# Side-chain changes in a minibinder against Phloem protein 2

The target was Phloem protein 2 from Cactaceae.

Target sequence: MLQKHWVKGNNIKCFMVYANGLKISWAEDAKHWLFHNIETSDREITVAILRSVHWLEVHGRLHTSKLTPGITYQVAFLIMVEDTAYGFQVPVNFKLTLSNGSKQEHKEHLSQIPKEEWLRIPIGEFKTSPENEGEIDFSLYEFECGNQKKGLVIKGVSIEPKM

Starting binder: GLEEYKKFLKEARATVQAYVKYIVKNGVSDEDYEEFKAYMKKVYDALDDLQEIEESGKVSEEDKKEARELIEIIEKNVKKARDVILR

Here is the predicted structure of the unmutated complex.
Amino acid sequence: MLQKHWVKGNNIKCFMVYANGLKISWAEDAKHWLFHNIETSDREITVAILRSVHWLEVHGRLHTSKLTPGITYQVAFLIMVEDTAYGFQVPVNFKLTLSNGSKQEHKEHLSQIPKEEWLRIPIGEFKTSPENEGEIDFSLYEFECGNQKKGLVIKGVSIEPKM
Amino acid sequence: GLEEYKKFLKEARATVQAYVKYIVKNGVSDEDYEEFKAYMKKVYDALDDLQEIEESGKVSEEDKKEARELIEIIEKNVKKARDVILR
Repeated sequence: MLQKHWVKGNNIKCFMVYANGLKISWAEDAKHWLFHNIETSDREITVAILRSVHWLEVHGRLHTSKLTPGITYQVAFLIMVEDTAYGFQVPVNFKLTLSNGSKQEHKEHLSQIPKEEWLRIPIGEFKTSPENEGEIDFSLYEFECGNQKKGLVIKGVSIEPKM
Repeated sequence: GLEEYKKFLKEARATVQAYVKYIVKNGVSDEDYEEFKAYMKKVYDALDDLQEIEESGKVSEEDKKEARELIEIIEKNVKKARDVILR
């Protein structure tokens, strides 16, 4: 499953882009990434398990015409860090790029978050309007030379109304 | 063998340095970015293989020092390339 959509409250559209709907550098090479099926309460989904990379780069896109106008949305990566993870003492970059080119950038020290738990990492927010419809890009990246990384699990990216 | 990896690292040093000079002068197209990323995969694969060889205990301290010096130069230039790519 590449993505799902649903509604909340007053028919406000929500989206999830699952890991196999993301552009992941070297995803085709099993020495770098393992795609693993898991059962959730209502479906089987595929998660991406980082086996080893020096060049971590993940992108997803969504056209905001699919969203409800006039709503403030929060974009968040859904990730887990395994107990065996390493290389994350260097912070990982998260970026939300809006259709007008504006960017919201955050760094997270994944070595400092709880292990073996699904966590929601907010990376940015935006308010939908007809005047600024377009494609947004949401990314997770870290590619400094010599810093091998292992043990990040990506479920996907949620695009939901801010609570 | 070790000598093959050392030869490759010397070539990688030169290639990454040339790439940095090129993108500083000309900017970075999507094609240049993807080509560089593909090259860096080869570099990182070689570094991983070299690390396994070093951990086997079959590498002299002089060869380890030489490799570290090459890797440091490569990493410095990759950081420069990253700065241009990321703006």

All structures and shifts in binding were computed predictions, unconfirmed by measurement.

## Trial 1: Glu34→Asp + Tyr44→Phe + Glu52→Asp

These changes were expected to weaken binding relative to the starting design, which remained the baseline until bettered. On binder helix 2, Phe44 kept the tyrosine's packing against target His54 and Cys145 and added Trp55. Position 34 lost a marginal contact with target Lys23, and position 52 stayed off the interface. The missing hydroxyl or shorter acids may have mattered, but neither was isolated.

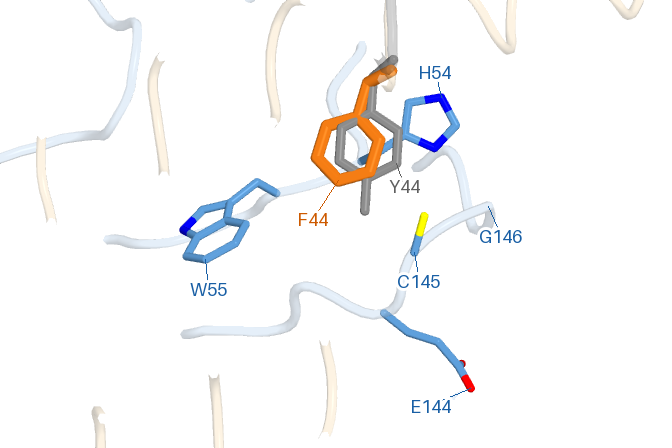
Tyr44→Phe, with the old side chain gray, the new one orange, and target residues including His54, Trp55 and Cys145 blue. Throughout, dashed lines are the polar contacts of just the one model drawn; the text goes by what most predictions agree on, which may be fewer bonds.

## Trial 2: Phe36→Tyr + Lys37→Met + Asp48→Glu

This combination was predicted to weaken binding greatly, and gave no reliable complex. Binder Phe36 and Lys37 had rested against target Trp55, while Asp48 hydrogen-bonded to target His54. Methionine lacks the charged amine that linked Lys37 to target Ser25 and Glu57, a plausible cost.

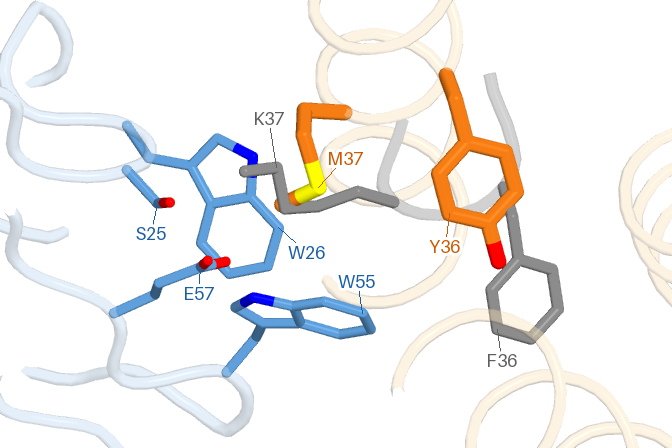
Lys37→Met + Phe36→Tyr near target Ser25, Trp55 and Glu57.

## Trial 3: Lys41→Asn + Asp48→Lys + Arg87→Tyr

Three charged residues were replaced next. Predicted binding suffered badly, and the binder's placement became uncertain. Asn41 could not reproduce the lysine's salt bridge to target Asp29, and Lys48 removed the carboxylate that partnered target His54. Binder Arg87 had only grazed target Lys103.

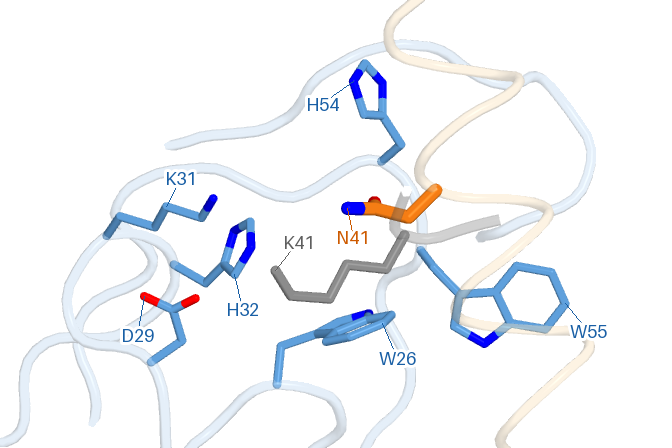
Lys41→Asn near target Trp26, Asp29 and Lys31.

## Trial 4: Phe36→Met + Lys37→Pro

Modelled binding after these changes fell far below the baseline. Both original side chains had packed against target Trp55, and no dependable structure emerged without them. Proline removed the charge paired with target Glu57 and, lacking a backbone amide hydrogen, probably disturbed helix 2.

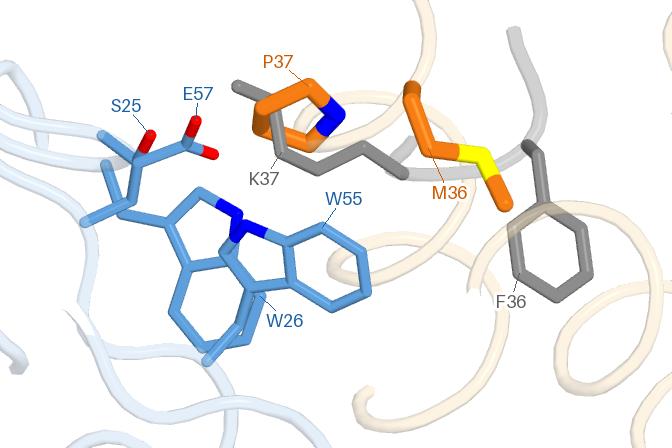
Lys37→Pro + Phe36→Met near target Ser25, Trp55 and Glu57.

## Trial 5: Asp48→Glu + Glu75→Thr + Arg82→Met

The expectation for this set was weaker binding. Binder position 48 lost its hydrogen bond to target His54, which may have contributed. On helix 3, Thr75 preserved contact with target Cys145, while Met82 kept the arginine's packing against target Phe143 and Glu144 and also reached Trp55.

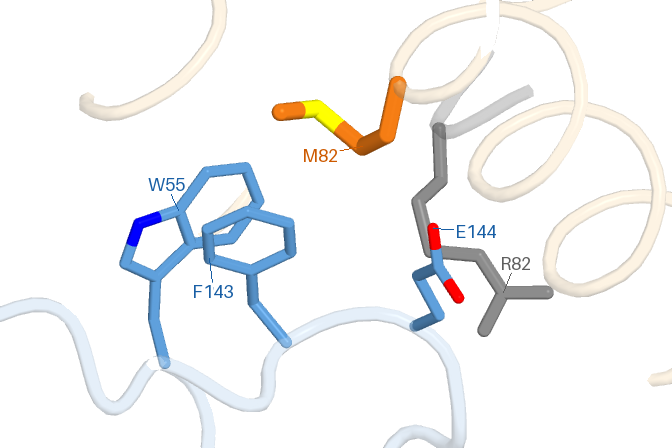
Arg82→Met near target Trp55, Phe143 and Glu144.

## Trial 6: Asp45→Ile + Ile74→Asp

This pair sharply weakened predicted binding, leaving the bound arrangement unresolved. Ile45 could not replace the aspartate's salt bridge to target Lys31. Binder Ile74 had scarcely met target Cys145, so a charge there may instead have upset the binder's own packing.

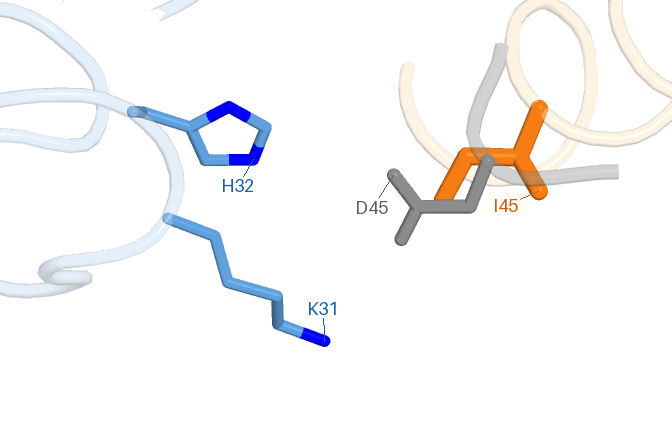
Asp45→Ile near target Lys31 and His32.

## Trial 7: Lys6→Arg + Gln17→Lys + Tyr33→Lys

Here all three replacements were basic. They hurt computed binding. Binder Tyr33 had lain against target Trp55 and Glu57 and hydrogen-bonded to the latter, whereas Lys33 offered only a salt bridge to Glu57. Binder Leu86 also lost its packing against target Tyr141. Since positions 6 and 17 made no lasting target contact, the missing ring was the likeliest cause.

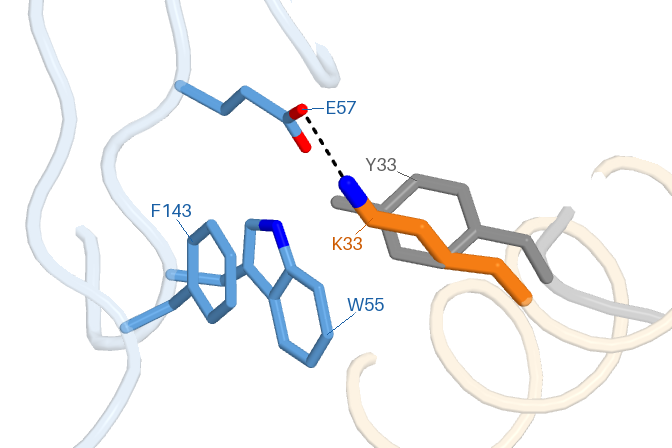
Tyr33→Lys near target Trp55, Glu57 and Phe143.

## Trial 8: Lys41→Gln + Ile74→Phe

In the model, binding with this pair dropped steeply from the baseline, and the binder could not be placed reliably. Binder Lys41 had packed against target Trp26 and paired with Asp29, despite lying near target Lys31. Neutral glutamine may have sacrificed more attraction than it relieved repulsion, although the bulkier Phe74 could also have been responsible.

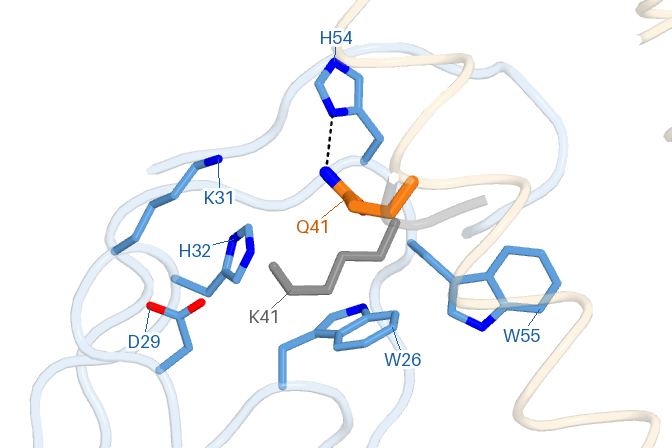
Lys41→Gln near target Trp26, Asp29 and Lys31.

## Trial 9: Lys37→Tyr + Tyr44→Gln + Glu72→Phe

These changes were expected to weaken binding severely, and produced no trustworthy pose. They removed both the lysine paired with target Glu57 and the ring covering target His54 and Cys145; either loss could have mattered. Binder Glu72 had made no stable target contact.

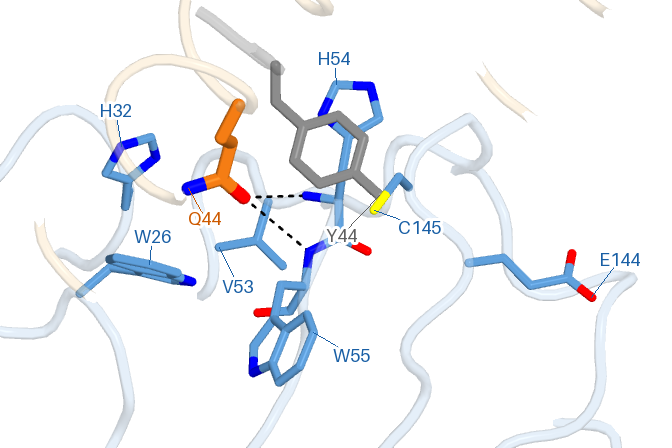
Tyr44→Gln near target His54, Trp55 and Cys145.

## Trial 10: Tyr33→Gln + Ile74→Asn

The two changes weakened predicted binding, and the new contacts were uncertain. As with lysine earlier, glutamine at binder position 33 lacked a ring to lay against target Trp55. Any cost of the polar Asn74 could not be separated from this.

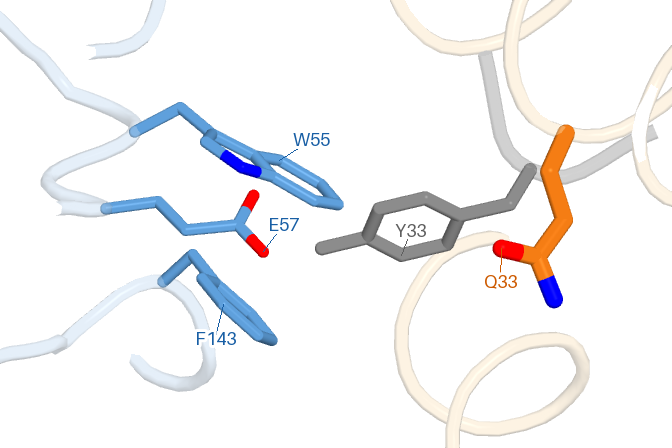
Tyr33→Gln near target Trp55, Glu57 and Phe143.

## Trial 11: Lys80→Ala + Arg82→Val

Two basic residues on helix 3 were shortened next. This helped predicted binding greatly, and both changes entered the baseline. Val82 packed against target Phe143 and Glu144 as arginine had, while position 80 remained off the interface. Binder Lys41 gained a hydrogen bond to target His32, and binder Tyr44 reached target Gly146. A compact nonpolar group may have let the binder seat better, but neither change was tested alone.

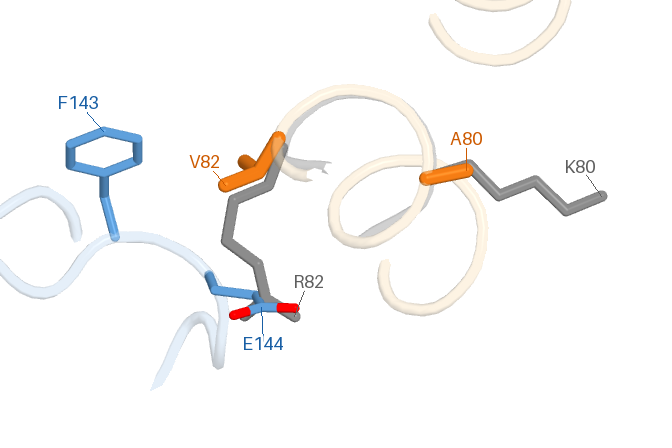
Arg82→Val + Lys80→Ala with target Phe143 and Glu144.

## Trial 12: Asp48→Glu + Asp83→Leu

Computed binding after this pair moved neither clearly up nor down, so the baseline stood. Glu48 retained the hydrogen bond to target His54, suggesting that either acid could serve. Leu83 removed a negative charge near target Glu144 but hardly touched that residue.

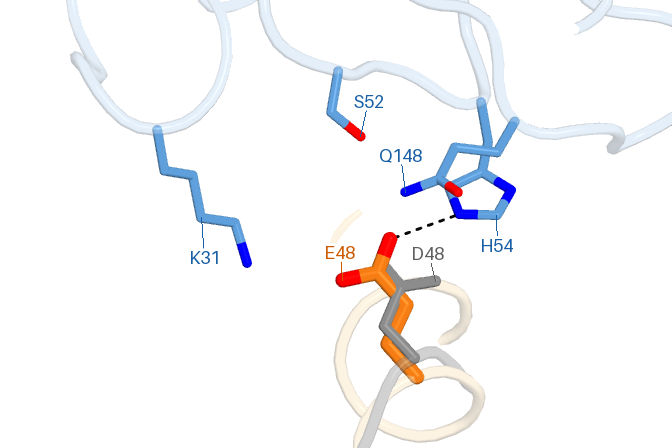
Asp48→Glu near target Lys31, His54 and Gln148.

## Trial 13: Lys6→Arg + Leu9→Met + Met40→Leu

The expectation here was much weaker binding. Leu40 packed against target Trp55 like the methionine, and neither helix 1 position engaged the target. However, binder Phe36 and Lys37 lost packing against target Trp55 and Trp26, respectively, and the hydrogen bond to target His32 disappeared. New contacts, including a salt bridge from binder Glu34 to target Lys23, apparently did not compensate.

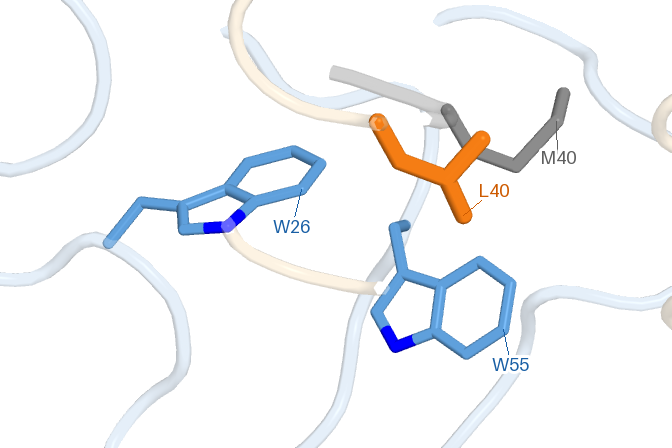
Met40→Leu near target Trp26 and Trp55.

## Trial 14: Asp48→Glu + Val82→Ile + Leu86→Trp

These larger side chains strongly weakened modelled binding. Ile82 exchanged target Glu144 for Trp55, and Trp86 exchanged target Tyr141 for Glu57 and His59; both still met target Phe143. Glu48 stayed bonded to target His54, but binder Lys41 lost its hydrogen bond to target His32. Added bulk on helix 3 may have disturbed the fit.

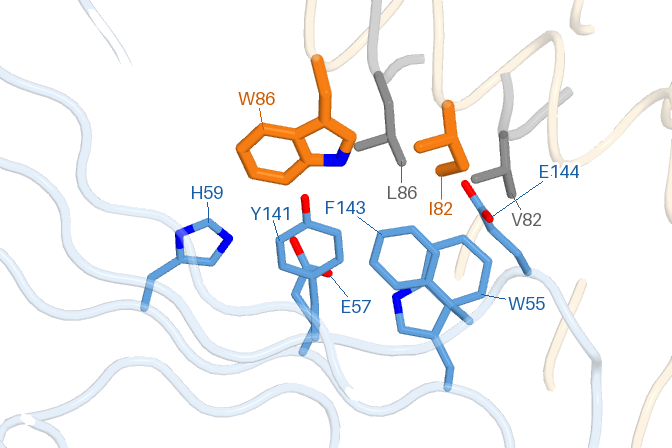
Leu86→Trp + Val82→Ile near target Trp55, Glu57, His59 and Phe143.

## Trial 15: Lys25→Glu + Met40→Leu + Glu66→Lys

This set touched all three helices. It helped predicted binding and became the baseline. Leu40 still lay against target Trp55, but the binder shifted, bringing its Val20 onto target Trp55, Phe143 and Glu144 while shedding contacts elsewhere, including that between binder Lys79 and target Glu144. Neither charge reversal made a steady target contact. Because Met40→Leu had also accompanied a large predicted loss, its effect may have depended on context; the contacts did not identify the decisive change.

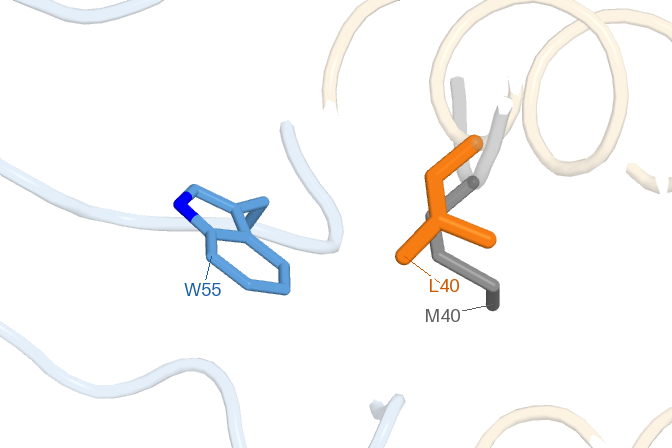
Met40→Leu beside target Trp55.

## Trial 16: Gln17→Arg + Val20→Leu + Phe36→Thr

According to the model, these changes took binding far below the baseline. Thr36 lost the phenylalanine's contact with target Trp55, and Leu20 kept target Trp55 and Glu144 but lost Phe143. Position 17 remained peripheral. Poorer coverage of the two target rings was a plausible explanation.

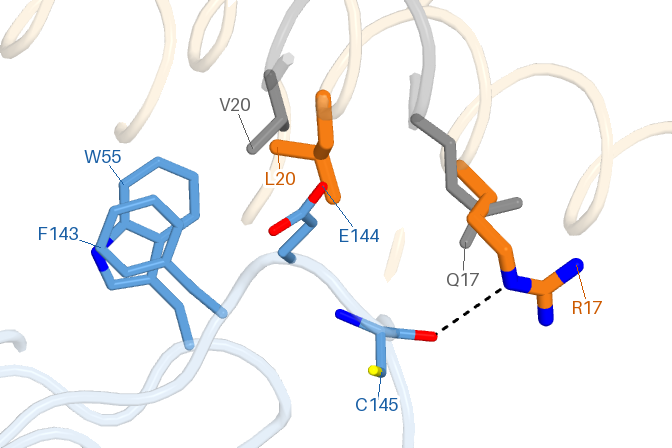
Val20→Leu + Gln17→Arg near target Trp55, Phe143, Glu144 and Cys145.

## Trial 17: Val24→Asp + Tyr33→Lys + Ala38→Lys

This combination was expected to weaken binding and was not kept. Asp24 replaced packing against target Glu144 with a probably repulsive like charge, and binder Val20 lost that contact too. Lys33 still met target Trp55, trading the hydrogen bond to target Glu57 for a salt bridge. Position 38 stayed off the interface.

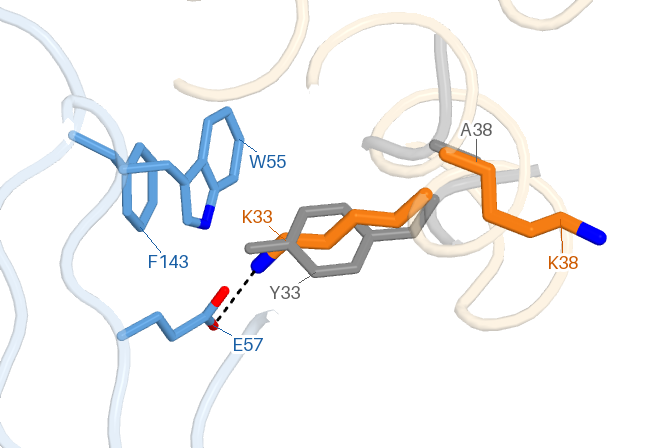
Tyr33→Lys + Ala38→Lys with target Trp55, Glu57 and Phe143.

## Lys25→Glu + Met40→Leu + Glu66→Lys + Lys80→Ala + Arg82→Val

The best design combined the changes from trials 11 and 15. It had a confidently modelled interface and was predicted to bind far better than the starting binder.

Final binder: GLEEYKKFLKEARATVQAYVKYIVENGVSDEDYEEFKAYLKKVYDALDDLQEIEESGKVSEEDKKKARELIEIIEKNVKAAVDVILR

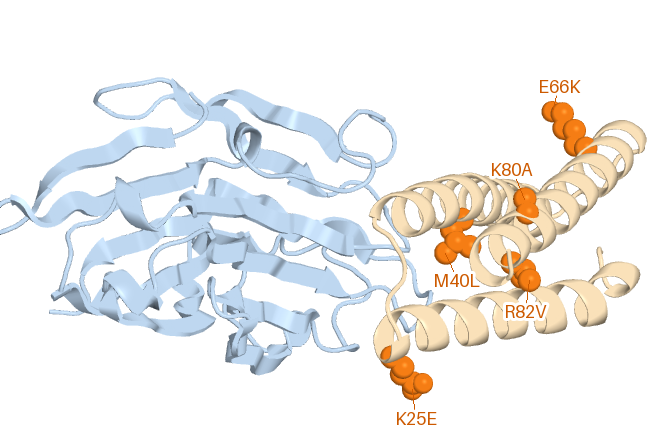
The final complex, with the target pale blue, the binder pale orange and the changed side chains as orange spheres.

The predictions favored surrounding target Trp55 with aromatic binder residues at 33 and 36 and aliphatic ones at 20 and 40. Polar groups along helix 2 completed the interface: Lys37 for target Ser25 and Glu57, Lys41 for target Asp29, Glu34 for target Lys23, Asp45 for target Lys31 and His32, and Tyr44 plus an acid at 48 for target His54.

They also favored valines at binder positions 20 and 24, beside target Glu144, and small nonpolar residues at 80 and 82, although these last two were not among the final contacts. With the caveat that every change was tested in combination, the predictions argued against removing helix 2's aromatic rings or salt bridges, introducing proline there, replacing Ile74, adding bulk to Val82 and Leu86, or placing an acid at binder position 24.